Designing a minibinder for a bacterial phosphatase domain

A surface that mixes charged and oily groups poses a chemical problem: a binder has to cover the nonpolar parts while compensating the polar ones for the water they lose. This site, on a tyrosine specific protein phosphatases domain-containing protein from Actinomycetota, has acidic, basic and hydrophobic side chains spread over helices and loops.

Target sequence: MNQPFNTNGGIHEIPLPSGTGRLWLCGKHYIGPNVEEVLANCDNAIAVCLVQEHELIDRYPSYIEWHETHAGTRGVWNPIDDLSYPEFDEIFEFVTTLTDHLNNGQSLVVHCAAGIGRAGTTATALLMMLGMNATDALTHVREHRPMAGPEAGTQRQFIENLAVHLDGHN

The starting binder is a helical protein of 80 residues: MKTIEEDAEELVEKLMKIFEKNKTNEKYSKKTHKEMFKAMEKFFKKHGLPVPEEKLKKISSDLTVEELFRVFISIVYSQI

In silico complex, binder last:
């Protein structure tokens, strides 16, 4: 399911090199109005929310409530500050958990505000965890969701650190 | 009367046109940054939203015009 990038940013599947789950990226304005419909159209995916509560509360309070009732089952909420990414040691276990979901056949819809930076960086990391090198992963994400990928220094630094980590753990 | 969503769509189109007009293999110019900022600032003022000064300080001077466009889109979507 691929939609035009417009005011809600659309939703795009990111084909995976391995694993049995599938991966979609979108922004909060795509999933926030109707999370159930989005997940149903995306292989009954887990909704992975990367925005802070203050980015949702004024427009999508029902989506916040949805995550409160579906935590640990259909919803995963890991807030990341906008235009940023957490330090490697803070977020690597989260990235590993998402990778395990994909390898177990569980699909994911990963979103931030626009589905570009935080979500694009996470998608790149997941592709690398599944065996792609960083250059190919960055290109692959961008090819399947226009403009998606690291947009700030800490987002790119995380990808570089992940590449070093994965090379050291062959 | 346009909703904030309709105005955001128009803003995204304006930002895209600025990107397309000015895209280059080199880093964005101060002129291009100012054009995108003015469009975004007008939108925020119309809707009573504060200009997100801290996010604007995070914008790197080393970005291409395409990367600058991505950052402005991310800021707009985060603020609405």
């Amino acid at each position: 399911m691929n939609q035009p990038f417009n005011t809600n940013g659309g939703i795009h599947e990111i084909p995976l090199p391995s694993g049995t789950g599938r991966l979609w990226l979108c922004g909060k304005h795509y999933i926030g109005p109707n999370v159930e419909e989005v997940l149903a159209n995306c292989d009954n995916a887990i909704a992975v929310c990367l925005v802070q509560e203050h980015e949702l509360i004024d427009r999508y309070p029902s989506y916040i409530e949805w995550h409160e009732t579906h935590a640990g089952t259909r919803g995963v909420w890991n807030p990341i500050d906008d235009l940023s990414y957490p330090e490697f040691d803070e977020i690597f276990e989260f990235v590993t958990t998402l990778t395990d979901h994909l390898n177990n056949g569980q699909s994911l819809v990963v979103h931030c505000a626009a589905g570009i930076g935080r979500a694009g960086t996470t998608a790149t990391a997941l592709l690398m965890m599944l065996g792609m090198n960083a250059t190919d992963a960055l290109t692959h994400v961008r090819e399947h969701r226009p403009m998606a990928g690291p947009e700030a220094g800490t987002q790119r630094q995380f990808i570089e650190n992940l590449a070093v980590h994965l090379d050291g753990h062959n | 009367m346009k909703t904030i969503e309709e105005d955001a769509e128009e803003l995204v189109e304006k930002l895209m046109k600025i990107f397309e007009k000015n895209k280059t293999n080199e880093k964005y110019s101060k002129k291009t940054h100012k054009e995108m900022f003015k469009a975004m600032e007008k939108f925020f003022k119309k809707h009573g939203l504060p200009v997100p000064e801290e996010k604007l300080k995070k914008i790197s001077s080393d970005l291409t015009v395409e990367e600058l466009f991505r950052v402005f889109i991310s800021i707009v979507y985060s603020q609405i």

Structures and binding changes alike are computer predictions, not laboratory measurements. Each design is built on and compared with the best so far, called the parent. All mutations are in the binder, and target residues are identified as such.

Design 1. What happens with lysine in place of Glu66, a residue in the binder's fourth helix that only grazes target Arg142?

Result: The mutation is expected to hurt, and the parent stays. No reliable bound arrangement emerges, but a plausible reason is repulsion between the new positive charge and the arginine.

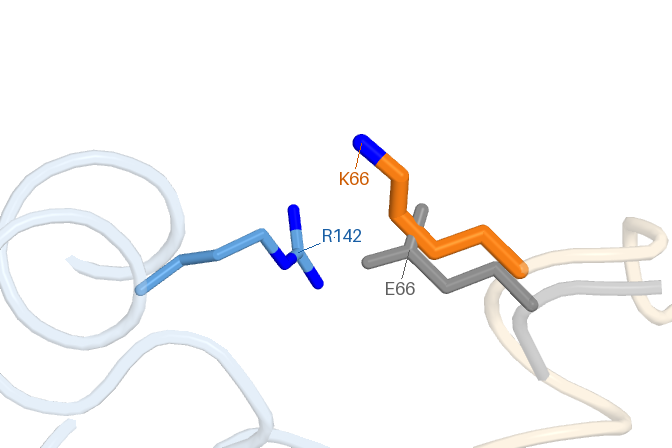
Lysine in place of Glu66 near target Arg142, with the old side chain gray, the new one orange and target residues blue. The close-ups each come from a single predicted structure, whose polar contacts are dashed; the text counts only contacts that most of the models share.

Design 2. In helix 4, Phe69 rests against target Met147, while Ser78 hydrogen bonds to target Glu55 and Asp82 and, through its backbone, to target Lys28. What follows from methionine in place of Phe69 and tyrosine in place of Ser78?

Result: The design scores far below the parent and is dropped. Its position on the target is uncertain. Tyrosine may be too bulky for serine's polar niche, though losing the phenylalanine ring could also matter.

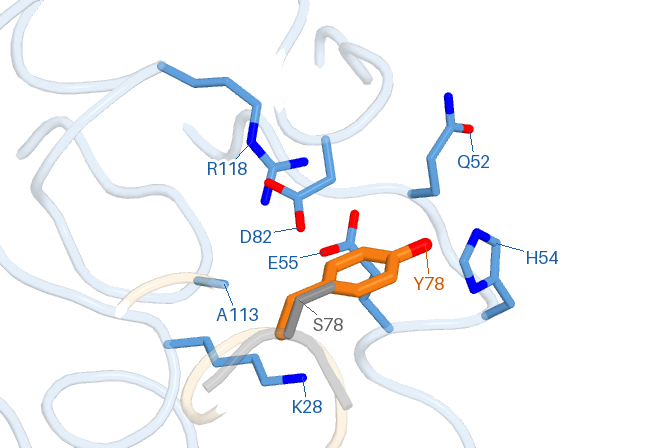
Tyrosine in place of Ser78, overlaid on the parent's pose, with target Lys28, Glu55, Asp82 and their neighbours.

Design 3. Met16, in helix 1, has no lasting target contact. Tyr77, in helix 4, lies against target Thr7, His29, Ala113 and Ala114, and its hydrogen bonds include links to the backbone of target Asn6 and Thr7. How does the binder fare with tyrosine in place of Met16 and phenylalanine in place of Tyr77?

Result: The pair is predicted to be advantageous and is carried forward. Tyr16 touches target Met1 and Pro4, hydrogen bonding to the former's backbone. Phe77 loses the hydroxyl's bonds but stays against target His29 and Ala114. The new helix 1 contacts may explain the gain, although neither mutation is tested alone.

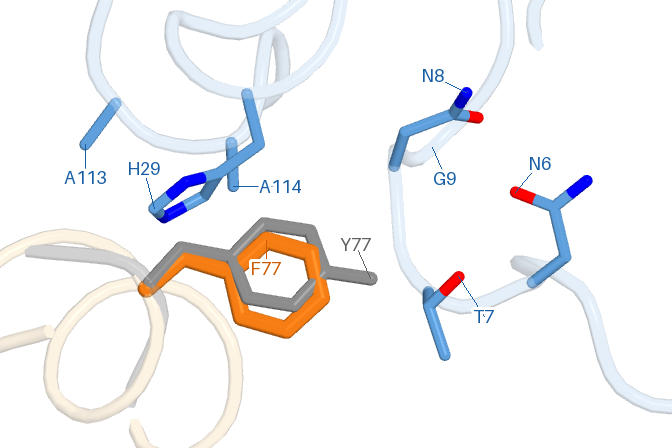
Phenylalanine in place of Tyr77, with target residues including Asn6, Thr7, His29 and Ala114.

Design 4. Glu5, in helix 1, forms a salt bridge with target Arg59. What does aspartate in place of Glu5 do?

Result: This design scores far above the parent and replaces it. Asp5 keeps the salt bridge, while Tyr16 no longer rests on target Met1. With one fewer methylene group, aspartate may hold the charge pair at less cost in flexibility, but the contacts do not explain so large a gain.

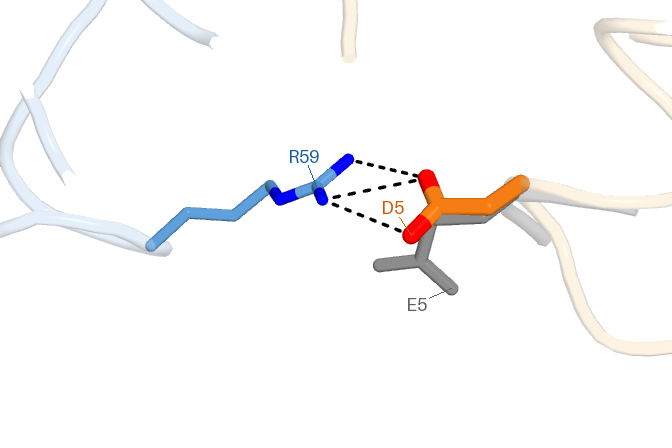
Aspartate in place of Glu5, with target Arg59.

Design 5. Asp5 pairs with target Arg59, and Phe19, also in helix 1, has no regular target partner. What comes of glutamine in place of Asp5 and lysine in place of Phe19?

Result: The combination is predicted to be very damaging and is discarded. Neutral Gln5 loses the salt bridge and touches target Thr7, while Lys19 finds no partner. The missing charge pair is a likely cause, though lysine might also disturb the binder's own packing.

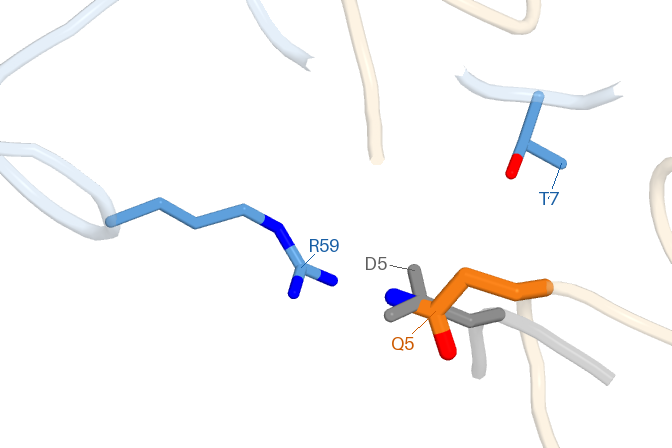
Glutamine in place of Asp5, with target Thr7 and Arg59.

Design 6. Ala8, in helix 1, brushes target Thr7. Arg70, in helix 4, lies along target Ile116 and Met147, near the like charge of target Arg142. What is the effect of valine in place of Ala8 and glutamine in place of Arg70?

Result: These mutations are expected to hurt greatly, and neither is kept. Val8 makes no sustained contact, and Gln70 retains only target Met147. Arginine's long chain may supply packing that outweighs the nearby repulsion, but valine could share the blame.

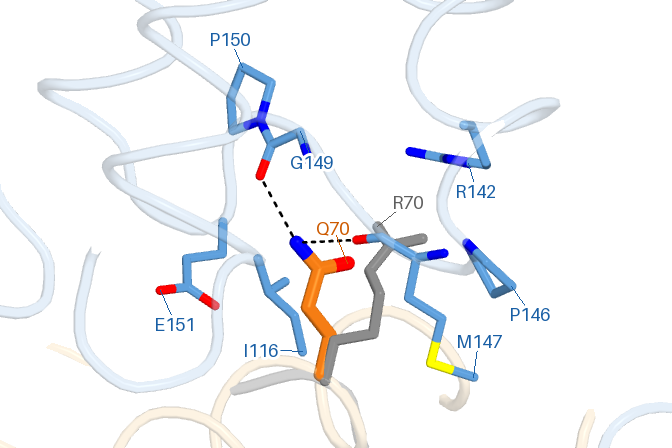
Glutamine in place of Arg70, with target residues including Ile116, Arg142, Met147 and Glu151.

Design 7. Ser78 hydrogen bonds to target Lys28, Glu55 and Asp82, and Ile80, at the binder's tail, leans on target His29. What about lysine in place of Ser78 and leucine in place of Ile80?

Result: The design scores far below the parent, which stands. No dependable complex is predicted. Lysine might seem suited to two acidic neighbours, but this and design 2 suggest that position 78 has little room. Both designs carry a second mutation, so that reading is tentative.

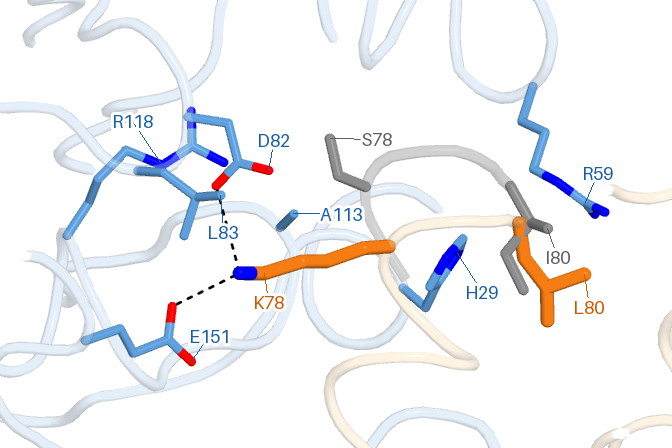
Lysine in place of Ser78 and leucine in place of Ile80, with target residues including His29, Arg59, Asp82 and Arg118.

Design 8. Neither Phe19 in helix 1 nor Asp62 in a loop consistently meets the target. What happens with methionine in place of Phe19 and glutamate in place of Asp62?

Result: The pair is expected to help, and both enter the parent. Neither new residue engages the target steadily, so the contacts leave the gain unexplained.

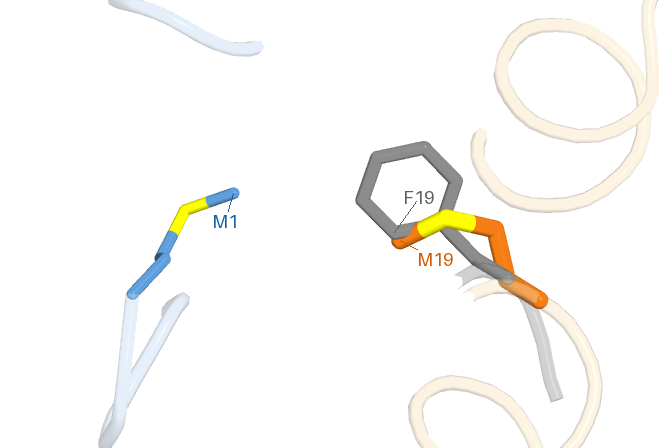
Methionine in place of Phe19, with target Met1.

Design 9. Along helix 4, Glu67 forms a salt bridge with target Arg156, Ile73 touches target Phe5, Ile116 and Met147, and Phe77 sits among target Phe5, Thr7, His29 and Ala114. How do serine in place of Glu67, valine in place of Ile73 and tyrosine in place of Phe77 fare together?

Result: They are predicted to be advantageous, and all three are kept. Ser67 hydrogen bonds to target Glu151 and Arg156, Val73 keeps the same hydrophobic partners, and Tyr77 bonds to the backbone of target Thr7, as does binder Glu9. Some contacts are lost, including Ser74's bond to target Glu151. The rearranged polar network may fit better, but no single mutation can be credited.

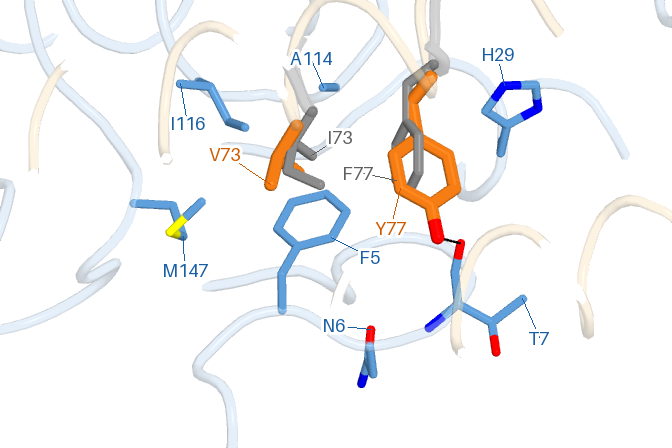
Tyrosine in place of Phe77 and valine in place of Ile73, with target residues including Phe5, Thr7, His29, Ile116 and Met147.

Design 10. Pro50 in a loop and Glu54 in helix 3 lack stable target contacts, while Val71 in helix 4 touches target Glu151. What follows from lysine in place of Pro50, aspartate in place of Glu54 and methionine in place of Val71?

Result: The design scores below the parent and is set aside. Of the new residues only Met71 engages the target, adding target Leu83 as a partner. Arg70 gains hydrogen bonds to the target's backbone, but Ser67 loses its bonds. The longer side chain may nudge helix 4 out of position.

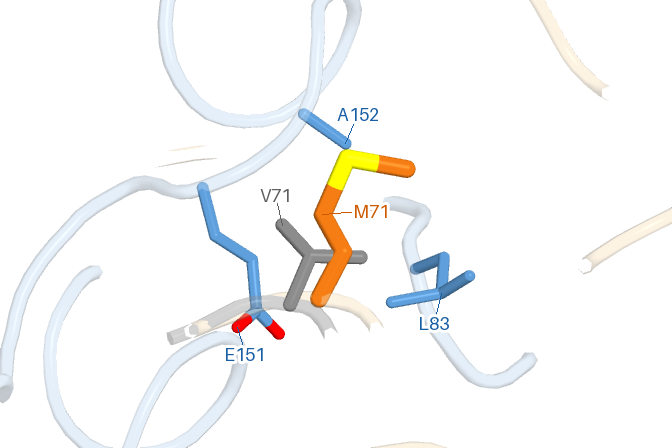
Methionine in place of Val71, with target Leu83, Glu151 and Ala152.

Design 11. Tyr77 nestles among target Phe5, Thr7, His29 and Ala114 and bonds to that threonine's backbone. What does serine in place of Tyr77 do?

Result: It is predicted to be damaging, so tyrosine stays. Ser77 touches target Ala113 and Ala114 and still hydrogen bonds through its backbone, but loses target Phe5 and Thr7. Binder Glu9 also lets go of target Thr7. Since tyrosine and phenylalanine both appear in improved designs, the aromatic ring probably matters more than the hydroxyl.

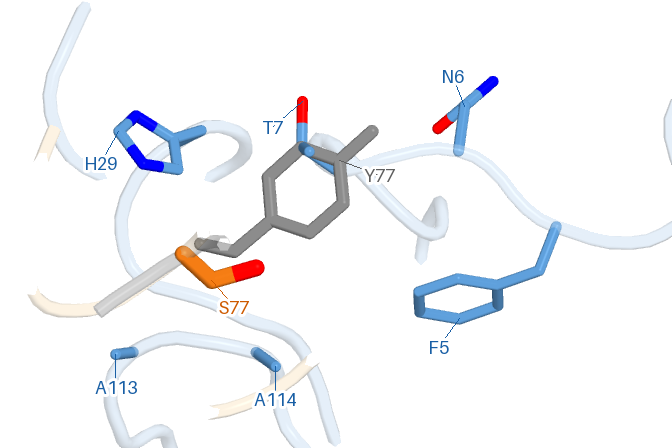
Serine in place of Tyr77, with target Phe5, Asn6, Thr7, His29, Ala113 and Ala114.

Design 12. The binder's loop residues Met1 and Lys23, like His33 in helix 2, make no persistent target contact. What comes of glycine in place of Met1, glutamine in place of Lys23 and phenylalanine in place of His33?

Result: The mutations are predicted to be tolerated, scoring about level with the parent, and are not adopted. The new residues also stay out of the interface, which probably explains why.

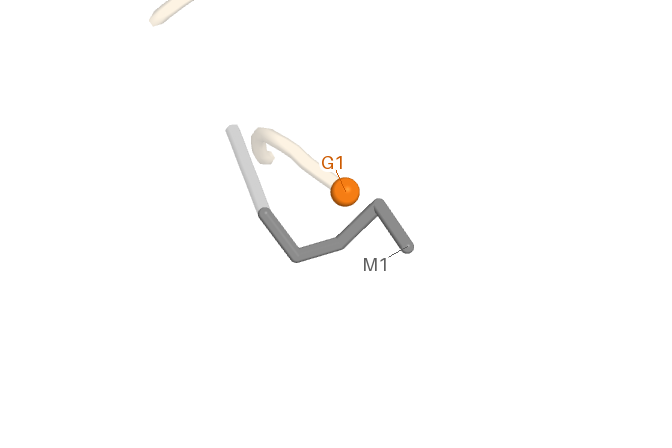
Glycine in place of the binder's Met1, with no target residue near enough to draw.

Design 13. Thr32, in helix 2, has no settled target partner, and Val71 rests on target Glu151. What is the effect of serine in place of Thr32 and methionine in place of Val71?

Result: The pair is expected to hurt and is dropped. Ser32 remains unengaged, and Met71 touches target Glu151 and Ala152. Ser67 loses its bond to target Arg156, possibly because of the added bulk one helical turn away.

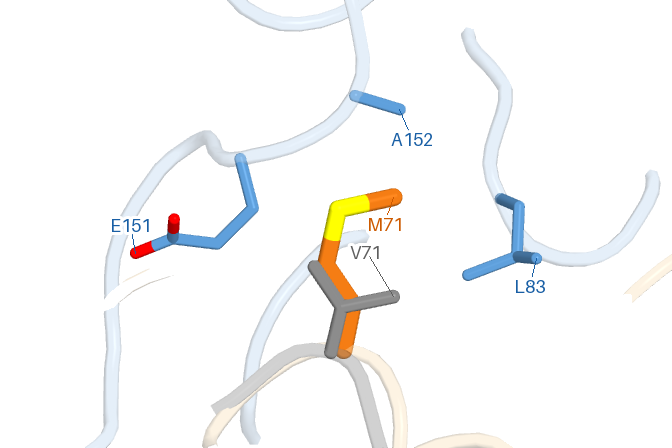
Methionine in place of Val71, beside target Leu83, Glu151 and Ala152.

Design 14. Glu26 sits in a loop without lasting target contact. What happens when proline in place of Glu26 accompanies methionine in place of Val71, next to target Glu151?

Result: This design scores below the parent, which is retained. Pro26 gains no partner, and Met71 again meets target Glu151 and Ala152. Ser67 keeps its bonds here, so their loss cannot be the whole explanation for the methionine designs.

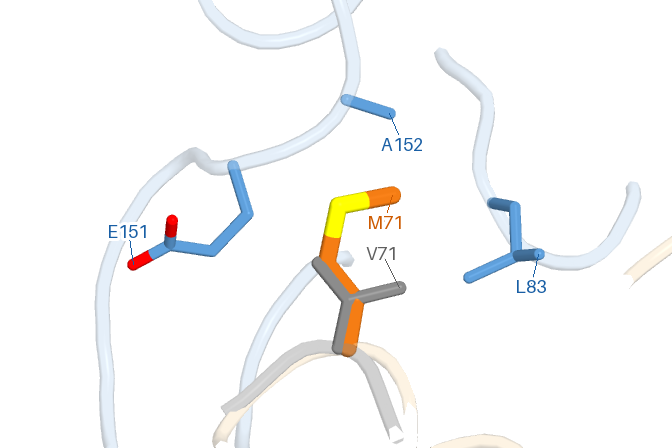
Target Leu83, Glu151 and Ala152, shown with methionine in place of binder Val71.

Design 15. With Pro50 outside the interface and Val71 against target Glu151, how do lysine in place of Pro50 and methionine in place of Val71 fare as a pair?

Result: They are predicted to be very damaging and are rejected. Lys50 remains unengaged, and Met71 touches target Leu83 and Glu151. That glutamate loses its hydrogen bond from Ser67 and its salt bridge with Arg70, which may outweigh new bonds elsewhere. Design 10 differs only by having Asp54, and that residue makes no steady contact to explain its milder loss.

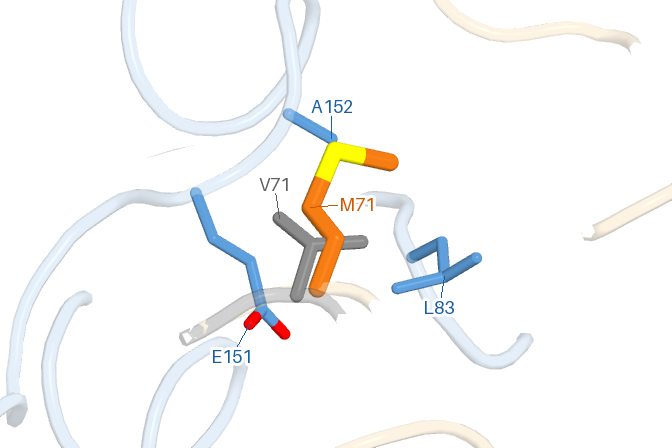
Methionine in place of Val71, near target Leu83, Glu151 and Ala152.

Design 16. Glu9, in helix 1, touches target Asn6 and hydrogen bonds to target Thr7, while Val71 meets target Glu151. What about aspartate in place of Glu9 and tyrosine in place of Val71?

Result: The design scores far below the parent and is not kept. Asp9 preserves the old contacts, whereas Tyr71 shifts to target Leu83 and Ser67 loses its hydrogen bonds. Bulk at position 71 is the likelier cause, though it is never tested alone.

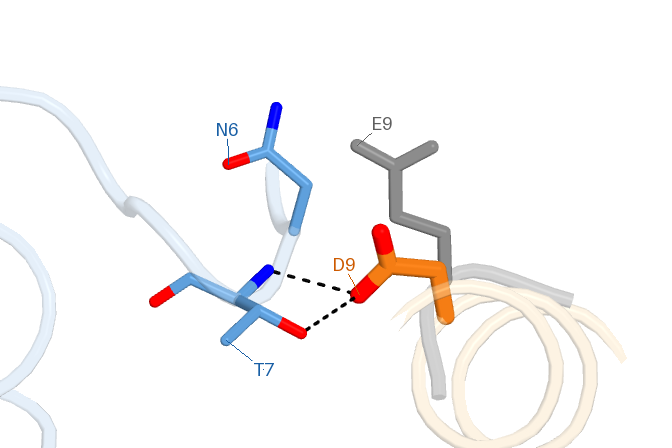
Aspartate in place of Glu9, with target Asn6 and Thr7.

The best overall is design 9, which scores far above the starting binder and has a confidently predicted interface. It carries Asp5, Tyr16, Met19, Glu62, Ser67 and Val73, with the original Tyr77 restored.

Final sequence: MKTIDEDAEELVEKLYKIMEKNKTNEKYSKKTHKEMFKAMEKFFKKHGLPVPEEKLKKISSELTVESLFRVFVSIVYSQI

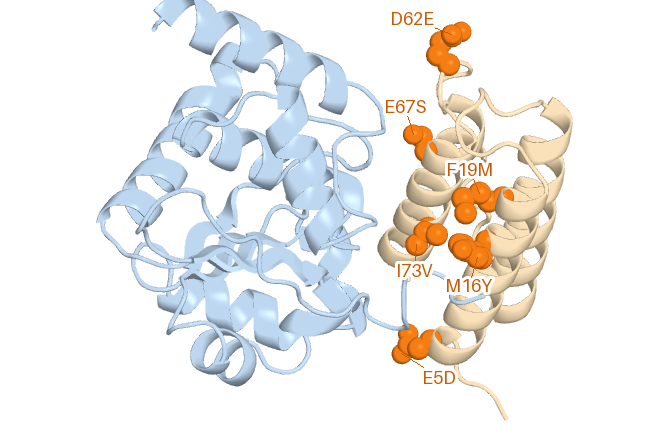
The whole final complex, with the target pale blue, the binder pale orange and side chains that differ from the start as orange spheres.

For this target, the predictions favor an interface carried mainly by helix 4. Its hydrophobic Phe69, Val73 and Ile75 together cover target Phe5, Leu83, Ile116 and Met147, and an aromatic ring at position 77 lies among target Thr7, His29 and Ala114. Small polar residues suit position 67, facing target Glu151 and Arg156, and position 78, facing target Glu55 and Asp82. A long, positive Arg70 and a compact Val71 meet target Glu151.

On helix 1, the clearest predicted preference is a short acidic side chain at position 5, opposite target Arg59. Glu9, Val12 and Tyr16 hold the target's N-terminal loop, and Lys55 in helix 3 pairs with target Asp82. Single mutations argue against lysine at 66 and against removing the ring at 77. Combined mutations argue, less directly, against large side chains at 71 and 78 and against losing the charges at 5 and 70.